A nanobody against a cupin type-2 domain-containing protein

The target was a cupin type-2 domain-containing protein.

Target sequence: MRTIKRNAFALLTIVTLLFTACNNSKNNNEMETSNNKVINQIFPKGEKINNDYFSGTAWLQMLVTDKENFDLTIGNVIFEPGVRNNWHSHPGGQILLCTKGQGYYQQKDKPIQLLNVGDVVEIHADVVHWHGATPDSEFEHIAISPQSHKGAVIWMEPVTDEEYNSYSSK

Starting nanobody, numbered sequentially rather than by an antibody scheme: QVQLVESGGGLVQAGGSLRLSCAASGFTDEIVFMAWFRRAPGKEREFVAAITWDNGKTFYTDSVKGRFTISRDHAKNTVSLQMNSLRPEDTAVYYCATQTWSSPEEYWGQGTRVTVSA

Predicted structure:
Amino acid sequence: MRTIKRNAFALLTIVTLLFTACNNSKNNNEMETSNNKVINQIFPKGEKINNDYFSGTAWLQMLVTDKENFDLTIGNVIFEPGVRNNWHSHPGGQILLCTKGQGYYQQKDKPIQLLNVGDVVEIHADVVHWHGATPDSEFEHIAISPQSHKGAVIWMEPVTDEEYNSYSSK
Amino acid sequence: QVQLVESGGGLVQAGGSLRLSCAASGFTDEIVFMAWFRRAPGKEREFVAAITWDNGKTFYTDSVKGRFTISRDHAKNTVSLQMNSLRPEDTAVYYCATQTWSSPEEYWGQGTRVTVSA
């Protein structure tokens, strides 16, 4: 018996602007209303992440996937309020570019850092960490995964509620 | 085509040792890391240990640090988990997992059962 689990990165992304209701049937079912302004959405929301390594709903849009030529991947990730991923490491490192909302980042054995729009997190290879949204805000960031030939993510245990709620502004 | 085959599970008394092995075969591109996960009765699968294939960096969940040692053999495409000072809470089905250079998909073995009696 063999167990094969798909990673969340193989999701279809659809960005569609609707002008009128009469064209909706030819576009994707998840159309934005005609009153939604594309200018407030720099990158598409993408698809729901469908794996066991997130405590709730998060979304991924892959932006750069040609790792054979670039030796990196780039994605846009959106966490719903209160959602975080498991402890993990990136064998090639990771860079987060925070673009919307407010988040947490924690390196193992360090206190939680609050993340705001414009913050950049440089995560060296093999550093065990997690990140996610604060309880009252969504959190959106670009994830850059360099040296992708070394593997994507080594997922570890869930972040407990006690760990997640340990943030102190002091 | 691709296979991960675990072995070395069994029944052991608390304080004892076991050595698990996982052999990878049928992969057409480079393995980039290998890992062990476990599922205890009635619980979700949890991370135990991992090792990167190129430089041998190791990672352990806190509850096994100092007791378990992961190691790799490049020539045989195998990973091993030496489990010492076993406790009843280490009772689980242990799964081997890997990723390859060309795919972010995780590949999983069928698991090997470890039972630690008081």
């Amino acid at each position: 018996m063999r167990t094969i689990k798909r990673n969340a990165f193989a999701l279809l992304t659809i960005v569609t602007l609707l002008f009128t209701a009469c064209n909706n049937s030819k576009n994707n079912n998840e159309m934005e209303t005609s009153n939604n302004k594309v200018i407030n959405q720099i990158f598409p929301k993408g698809e729901k992440i469908n794996n066991d390594y997130f405590s709730g709903t998060a979304w991924l849009q892959m932006l750069v996937t040609d790792k054979e030529n670039f030796d990196l991947t780039i994605g846009n990730v959106i966490f719903e309020p209160g959602v975080r991923n498991n402890w993990h490491s990136h064998p090639g490192g990771q860079i987060l570019l925070c673009t919307k909302g407010q988040g947490y980042y924690q390196q193992k054995d360090k206190p939680i850092q609050l993340l705001n729009v414009g913050d950049v997190v440089e995560i060296h290879a093999d550093v065990v960490h997690w990140h996610g949204a604060t309880p009252d805000s969504e959190f959106e960031h670009i994830a850059i995964s360099p040296q992708s030939h070394k593997g994507a993510v080594i997922w570890m245990e869930p972040v407990t509620d006690e760990e997640y709620n340990s943030y102190s502004s002091k | 085509q691709v296979q991960l085959v675990e072995s070395g599970g069994g029944l052991v008394q608390a304080g004892g040792s076991l050595r698990l092995s996982c052999a990878a075969s049928g992969f057409t591109d480079e393995i980039v890391f290998m890992a062990w996960f476990r599922r205890a009765p009635g619980k979700e699968r949890e991370f135990v240990a991992a090792i990167t294939w190129d430089n041998g960096k190791t990672f352990y969940t806190d509850s096994v640090k100092g007791r378990f040692t992961i190691s790799r053999d490049h020539a045989k495409n195998t990973v091993s988990l030496q489990m010492n000072s076993l406790r009843p809470e280490d009772t689980a089905v242990y799964y081997c997992a890997t990723q390859t250079w060309s795919s972010p998909e995780e590949y999983w073995g069928q698991g090997t059962r470890v039972t630690v009696s008081a």

All structures and binding outcomes described here were computed, not measured.

The first step, Ala50Lys in the nanobody's CDR2, was predicted to impair binding severely. Ala50 had only grazed the target's Ile154, and with lysine there the nanobody could not be placed reliably on the target. A long, charged side chain was probably hard to accommodate beside this hydrophobic surface. The starting design remained the template, the best design so far and the basis for the next replacement.

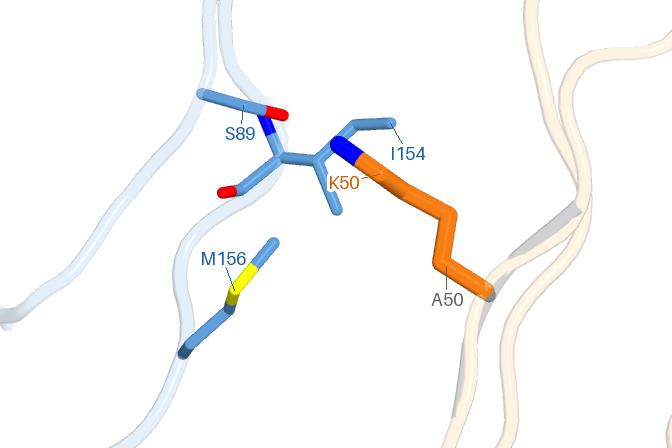
Ala50Lys laid onto the template's pose, with the old side chain in gray, the new one in orange and target residues Ser89, Ile154 and Met156 in blue. These views use one predicted model apiece and draw its polar contacts as dashes; the text follows the consensus of the predictions, so the two can differ.

Lys57Val, also in CDR2, came out behind in the prediction. Lys57 had rested against the target's Asp126, whereas the valine variant had no well-defined binding mode. The replacement removed both reach and a positive charge beside an acidic residue, and either loss could have mattered. It was not kept.

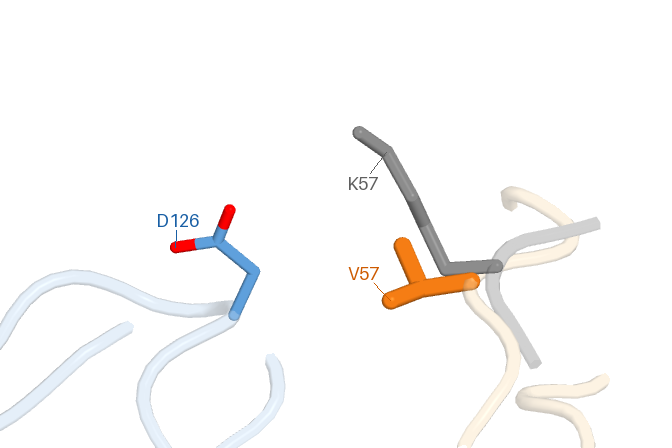
Lys57Val beside the target's Asp126.

Val32Met + Glu105Asp underperformed badly in silico and was discarded. In the template, Val32 of CDR1 lay against the target's Lys150 and Gly151, and Glu105 of CDR3 formed a salt bridge with the target's Arg6. The variant gave no dependable complex. Methionine may have been too long for its site, or aspartate too short for the salt bridge, but this step could not separate the two.

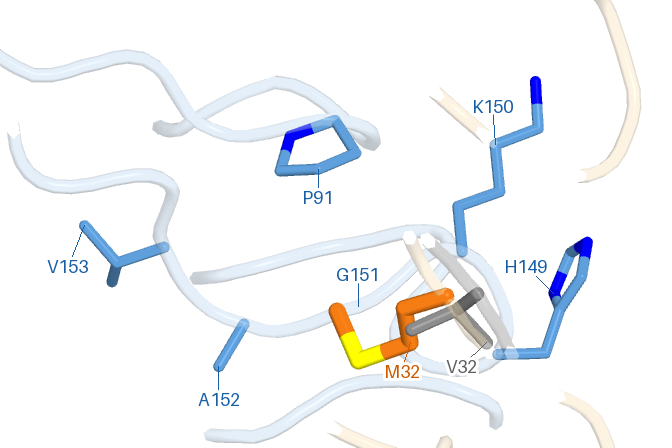
Val32Met laid onto the template's pose, near target residues Pro91 and His149 to Val153.

Ser102Arg, in CDR3, was predicted to improve binding. The serine had made only glancing contact with the target's Lys67, while the arginine formed a salt bridge with the neighboring Glu68. Its length and positive charge appeared to recruit an acidic group that serine had left unused. This variant became the template.

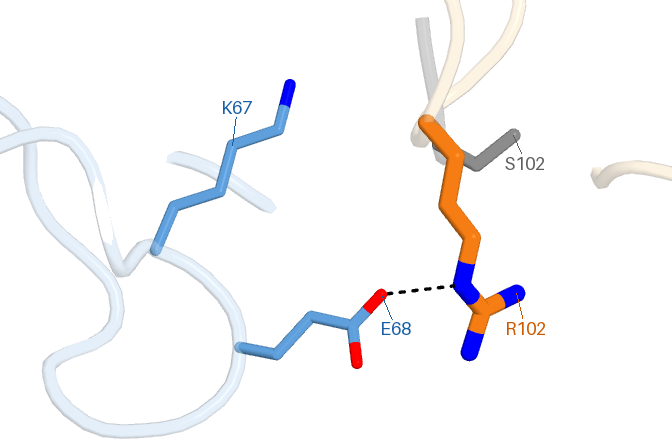
Ser102Arg with the target's Lys67 and Glu68.

The CDR1 pair Val32Glu + Phe33Leu was predicted to be strongly deleterious. Val32 had sat against the target's Lys150 and Gly151, and Phe33 against its Ile154, but no convincing arrangement emerged for the variant. Partly burying a carboxylate is costly, and leucine offers less surface than an aromatic ring, so either replacement could have contributed. Neither was carried forward.

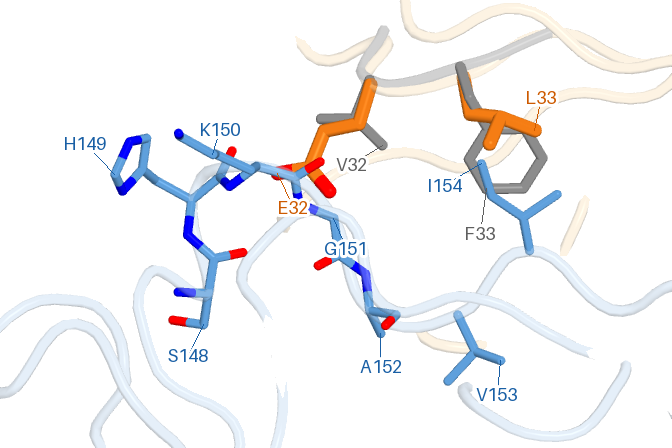
Val32Glu + Phe33Leu superimposed on the template's pose, along target residues Ser148 to Ile154.

With Asn55Arg + Lys57Ile in CDR2, the design came out ahead in the prediction. Asn55 had scarcely reached the target's Asp126. Arg55 formed a salt bridge with it and a hydrogen bond to the backbone of the target's Pro91, although it also came near the like charge of the target's Lys150. Ile57 lay against Asp126 as the lysine had. The arginine's new bonds offered a plausible explanation, but the gain belonged to the pair, and both replacements entered the template.

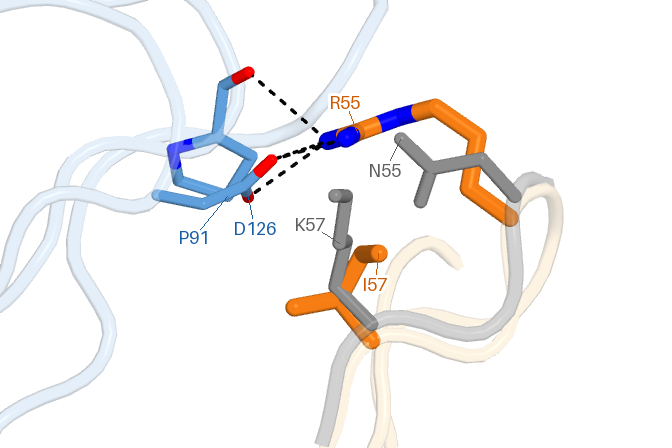
Asn55Arg + Lys57Ile with target residues Pro91 and Asp126.

On its own, Glu105Asp was predicted to be neutral and was not adopted. In this template Glu105 no longer paired with the target's Arg6 and merely brushed its Lys5 and Ala8. The aspartate made similarly faint contact with the target's Thr16. This cast suspicion on methionine in the earlier Val32Met + Glu105Asp pair, though not conclusively, because the template at that time still had a salt bridge to lose.

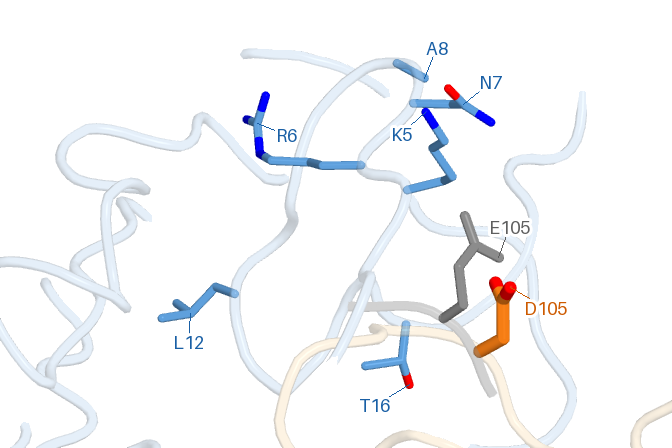
Glu105Asp with target residues including Lys5, Arg6, Ala8 and Thr16.

The next step, Thr52Ser in CDR2, was predicted to diminish binding. Thr52 had lightly touched the target's Asp126 and Ile154, while serine kept no consistent contact. The lost methyl group may have filled a small space or steadied the loop, although such light contacts did not fully explain the result. Threonine stayed.

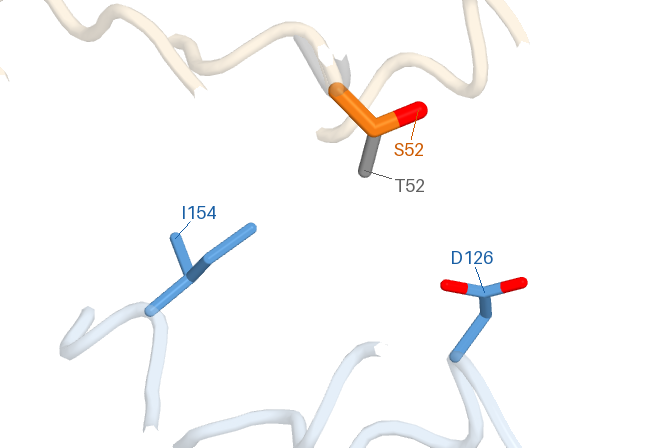
Thr52Ser with the target's Asp126 and Ile154.

Val32Thr outperformed the template in silico and was carried forward. Both side chains nestled against the target's Lys150 and Gly151, so the contacts gave no clear reason for the gain. Threonine keeps valine's size and branching while exchanging a methyl group for a hydroxyl, which may have suited a partly polar site.

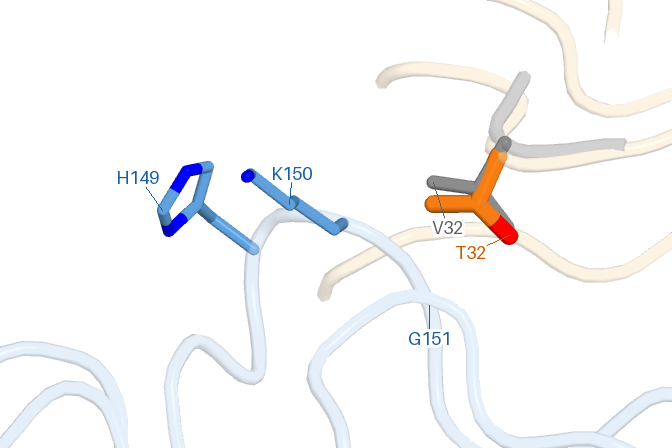
Val32Thr beside target residues His149, Lys150 and Gly151.

Arg102Asn fell behind in the prediction. The salt bridge to the target's Glu68 disappeared, leaving asparagine in marginal contact with Lys67, much as serine had been. The nanobody's adjacent Trp101 also lost a hydrogen bond to the backbone of the target's Ser148. Both short, neutral residues had thus fared worse than arginine, which supported a role for the charge pair, and Arg102 was retained.

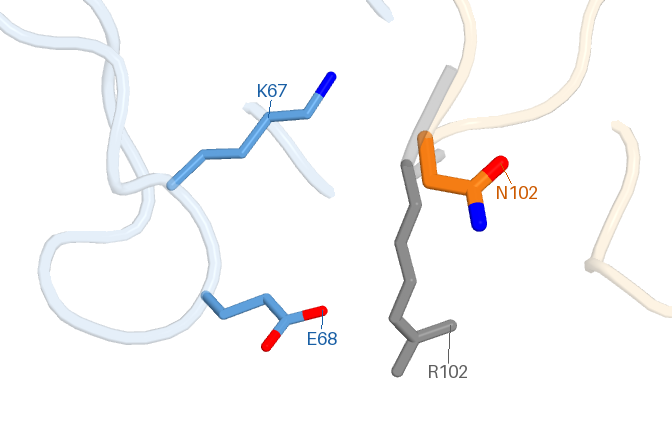
Arg102Asn with the target's Lys67 and Glu68.

Ile57Val left predicted binding essentially unchanged, and the template kept isoleucine. Valine still lay against the target's Asp126, although the nanobody shifted on the target. The same residue had been unfavorable when it replaced Lys57 in the starting design. One reading was that Arg55 now supplied the positive charge near Asp126, leaving position 57 a packing role that either branched side chain could fill.

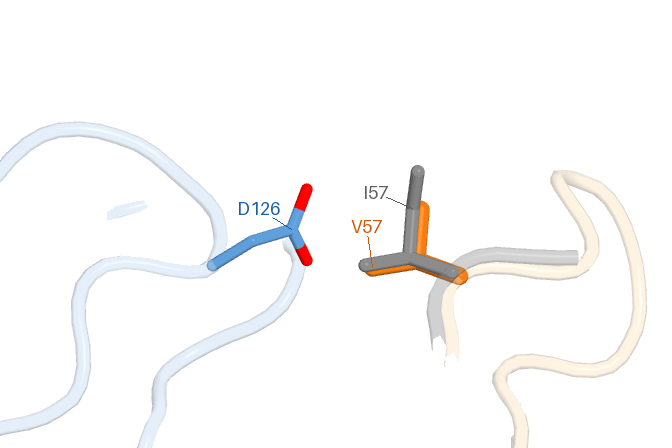
Ile57Val next to the target's Asp126.

Together, Thr32Ile + Phe33Tyr were predicted to impair binding. Each new residue kept its predecessor's target partners, Lys150 and Gly151 for Ile32 and Ile154 for Tyr33. The nanobody moved, however, and its Phe59 lost contact with Ile154. Extra bulk in CDR1 may have displaced the neighboring loop, or the hydroxyl of Thr32 may have been missed. The pair was dropped without either member being singled out.

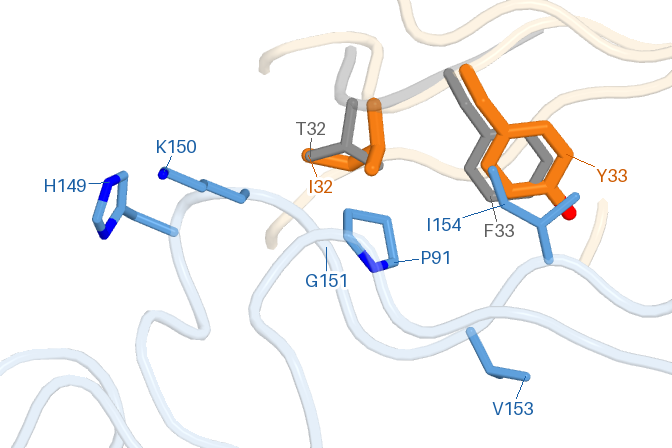
Thr32Ile + Phe33Tyr with target residues including Lys150, Gly151 and Ile154.

Asp54Glu + Ser103Arg came out level with the template in the prediction and was not kept. In CDR2, Asp54 had only skimmed the target's Lys150, and glutamate found no lasting partner. In CDR3, serine and arginine alike made little contact with the target's Lys67. Both positions seemed peripheral, and this arginine, unlike the one at position 102, gained no salt bridge.

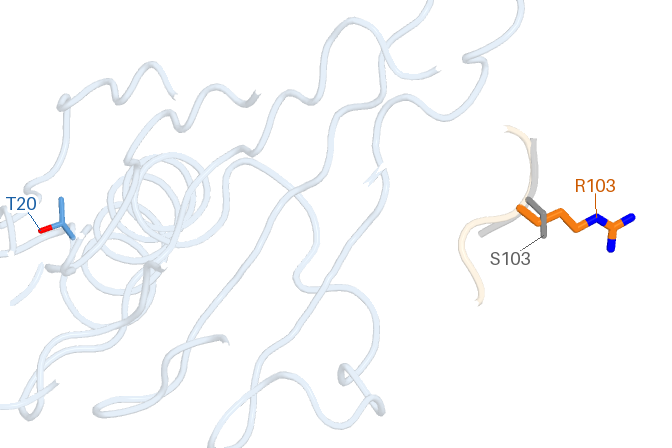
Ser103Arg with the target's Thr20.

Phe59Tyr, in CDR2, made no appreciable difference to predicted binding. Phe59 had covered a broad target patch of Ser89, Asp126, Val128, Ile154 and Met156. Tyrosine added hydrogen bonds to Ser89 and to both the side chain and backbone of Asp126, but the binding position shifted and the ring left Ile154. The new bonds may simply have repaid the lost packing and the cost of stripping water from the hydroxyl. Phenylalanine was retained.

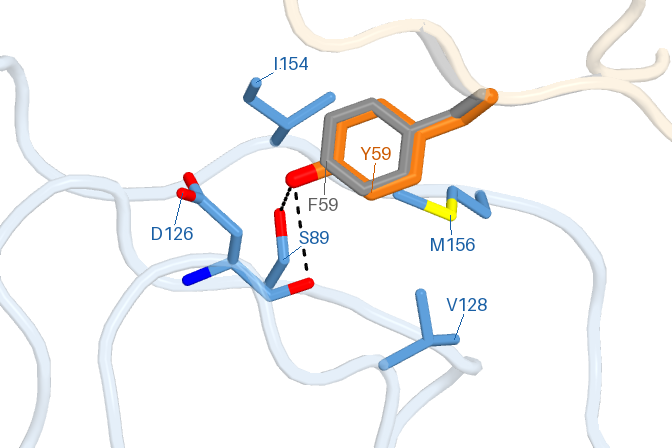
Phe59Tyr among target residues Ser89, Asp126, Val128, Ile154 and Met156.

The combination Thr32Val + Pro104Asp underperformed in silico and was set aside. Position 32 kept its contacts, while position 104 in CDR3 exchanged the target's Leu11 for Thr16. The nanobody also settled differently, with its framework Asp62 near the like-charged Glu157 of the target. Because valine had already compared unfavorably with threonine at position 32, the loss could not be pinned on the aspartate at 104.

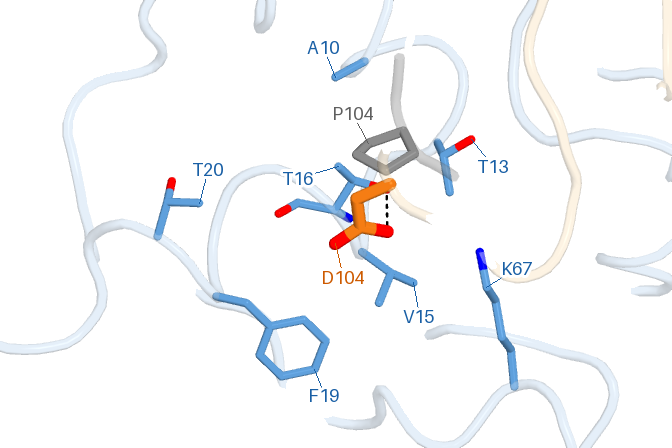
Pro104Asp with target residues including Thr13, Thr16, Phe19 and Lys67.

Pro104Thr was predicted to be neutral. Proline had leaned on the target's Leu11, and in a shifted complex threonine leaned on Leu18 instead. The ready exchange of partners suggested that this hydrophobic stretch near the target's N-terminus offered no specific pocket. The template was unchanged.

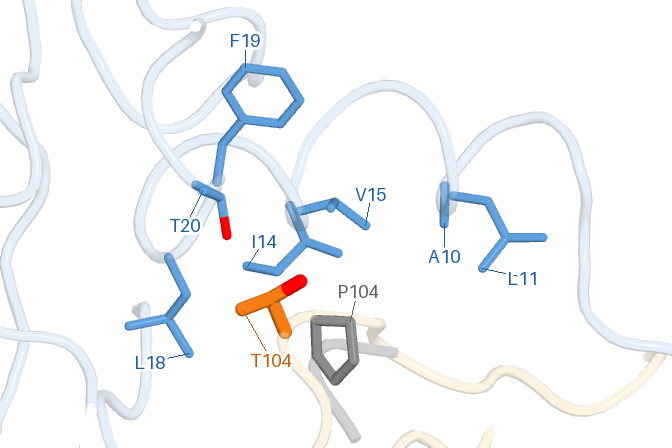
Pro104Thr with target residues including Leu11, Ile14, Val15 and Leu18.

In CDR3, Trp101His was predicted to be deleterious. Trp101 had spread across the target's Lys67, Glu68 and His149, with one hydrogen bond from its own backbone to Lys67 and another to the backbone of the target's Ser148. Histidine engaged only His149, through packing and a hydrogen bond to that residue's backbone. The smaller ring apparently could not span the two helical segments, and tryptophan stayed.

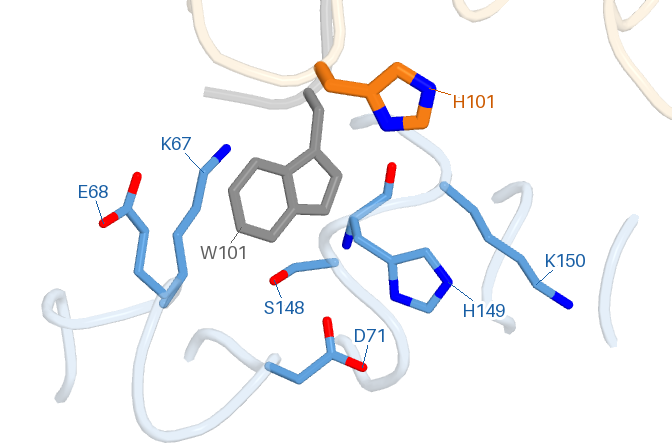
Trp101His with target residues including Lys67, Glu68, Ser148 and His149.

Gln99Arg, also in CDR3, came out far behind in the prediction and was rejected. In the template Gln99 made only slight contact with the target's Ala152 and Val153, yet the arginine variant had no credible bound position. Losing so little contact could hardly explain the result. More likely, a larger, charged side chain did not fit against this uncharged part of the target.

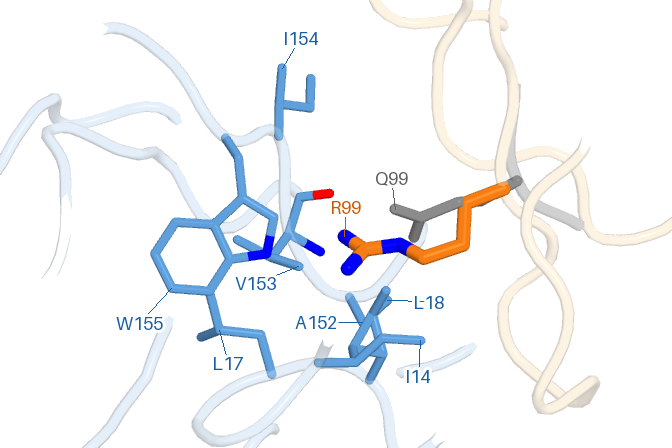
Gln99Arg laid onto the template's pose, with target residues Ile14, Leu17, Leu18 and Ala152 to Trp155.

The best design overall carried Val32Thr + Asn55Arg + Lys57Ile + Ser102Arg. It came out far ahead of the starting nanobody in the prediction, and its interface was modelled with moderate confidence.

Final sequence: QVQLVESGGGLVQAGGSLRLSCAASGFTDEITFMAWFRRAPGKEREFVAAITWDRGITFYTDSVKGRFTISRDHAKNTVSLQMNSLRPEDTAVYYCATQTWRSPEEYWGQGTRVTVSA

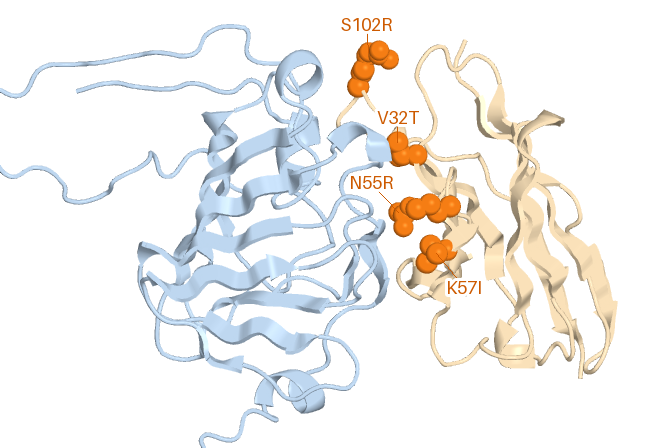
The whole final complex, with the target in pale blue, the nanobody in pale orange and the side chains that differ from the start as orange spheres.

Taken together, the predictions favored an aromatic center flanked by well-placed positive charges. The nanobody's Phe33, Phe47 and Phe59 covered the target strand bearing Ile154 and Met156, and tyrosine was tolerated at position 59. The large ring of Trp101 bridged the target's helical segments around Glu68 and His149. Arginine was favored at position 102, facing the target's Glu68, as was arginine at 55 together with isoleucine or valine at 57, facing its Asp126. Threonine was preferred to valine at position 32 and to serine at 52. Hydrogen bonds from the nanobody's Thr61 and Glu106 to the target's Glu157 and Tyr53, respectively, added to the modelled interface, although those positions were never varied.

The predictions most strongly disfavored long, positively charged residues at positions 50 and 99, along with the pairs that put methionine or glutamate at 32. They also went against shrinking Trp101, giving up Arg102 or leaving the target's Asp126 without a positive neighbor. Positions 54 and 103 to 105 tolerated some change but offered no predicted gain. Added positive charge was favored only where it met an acidic partner on the target.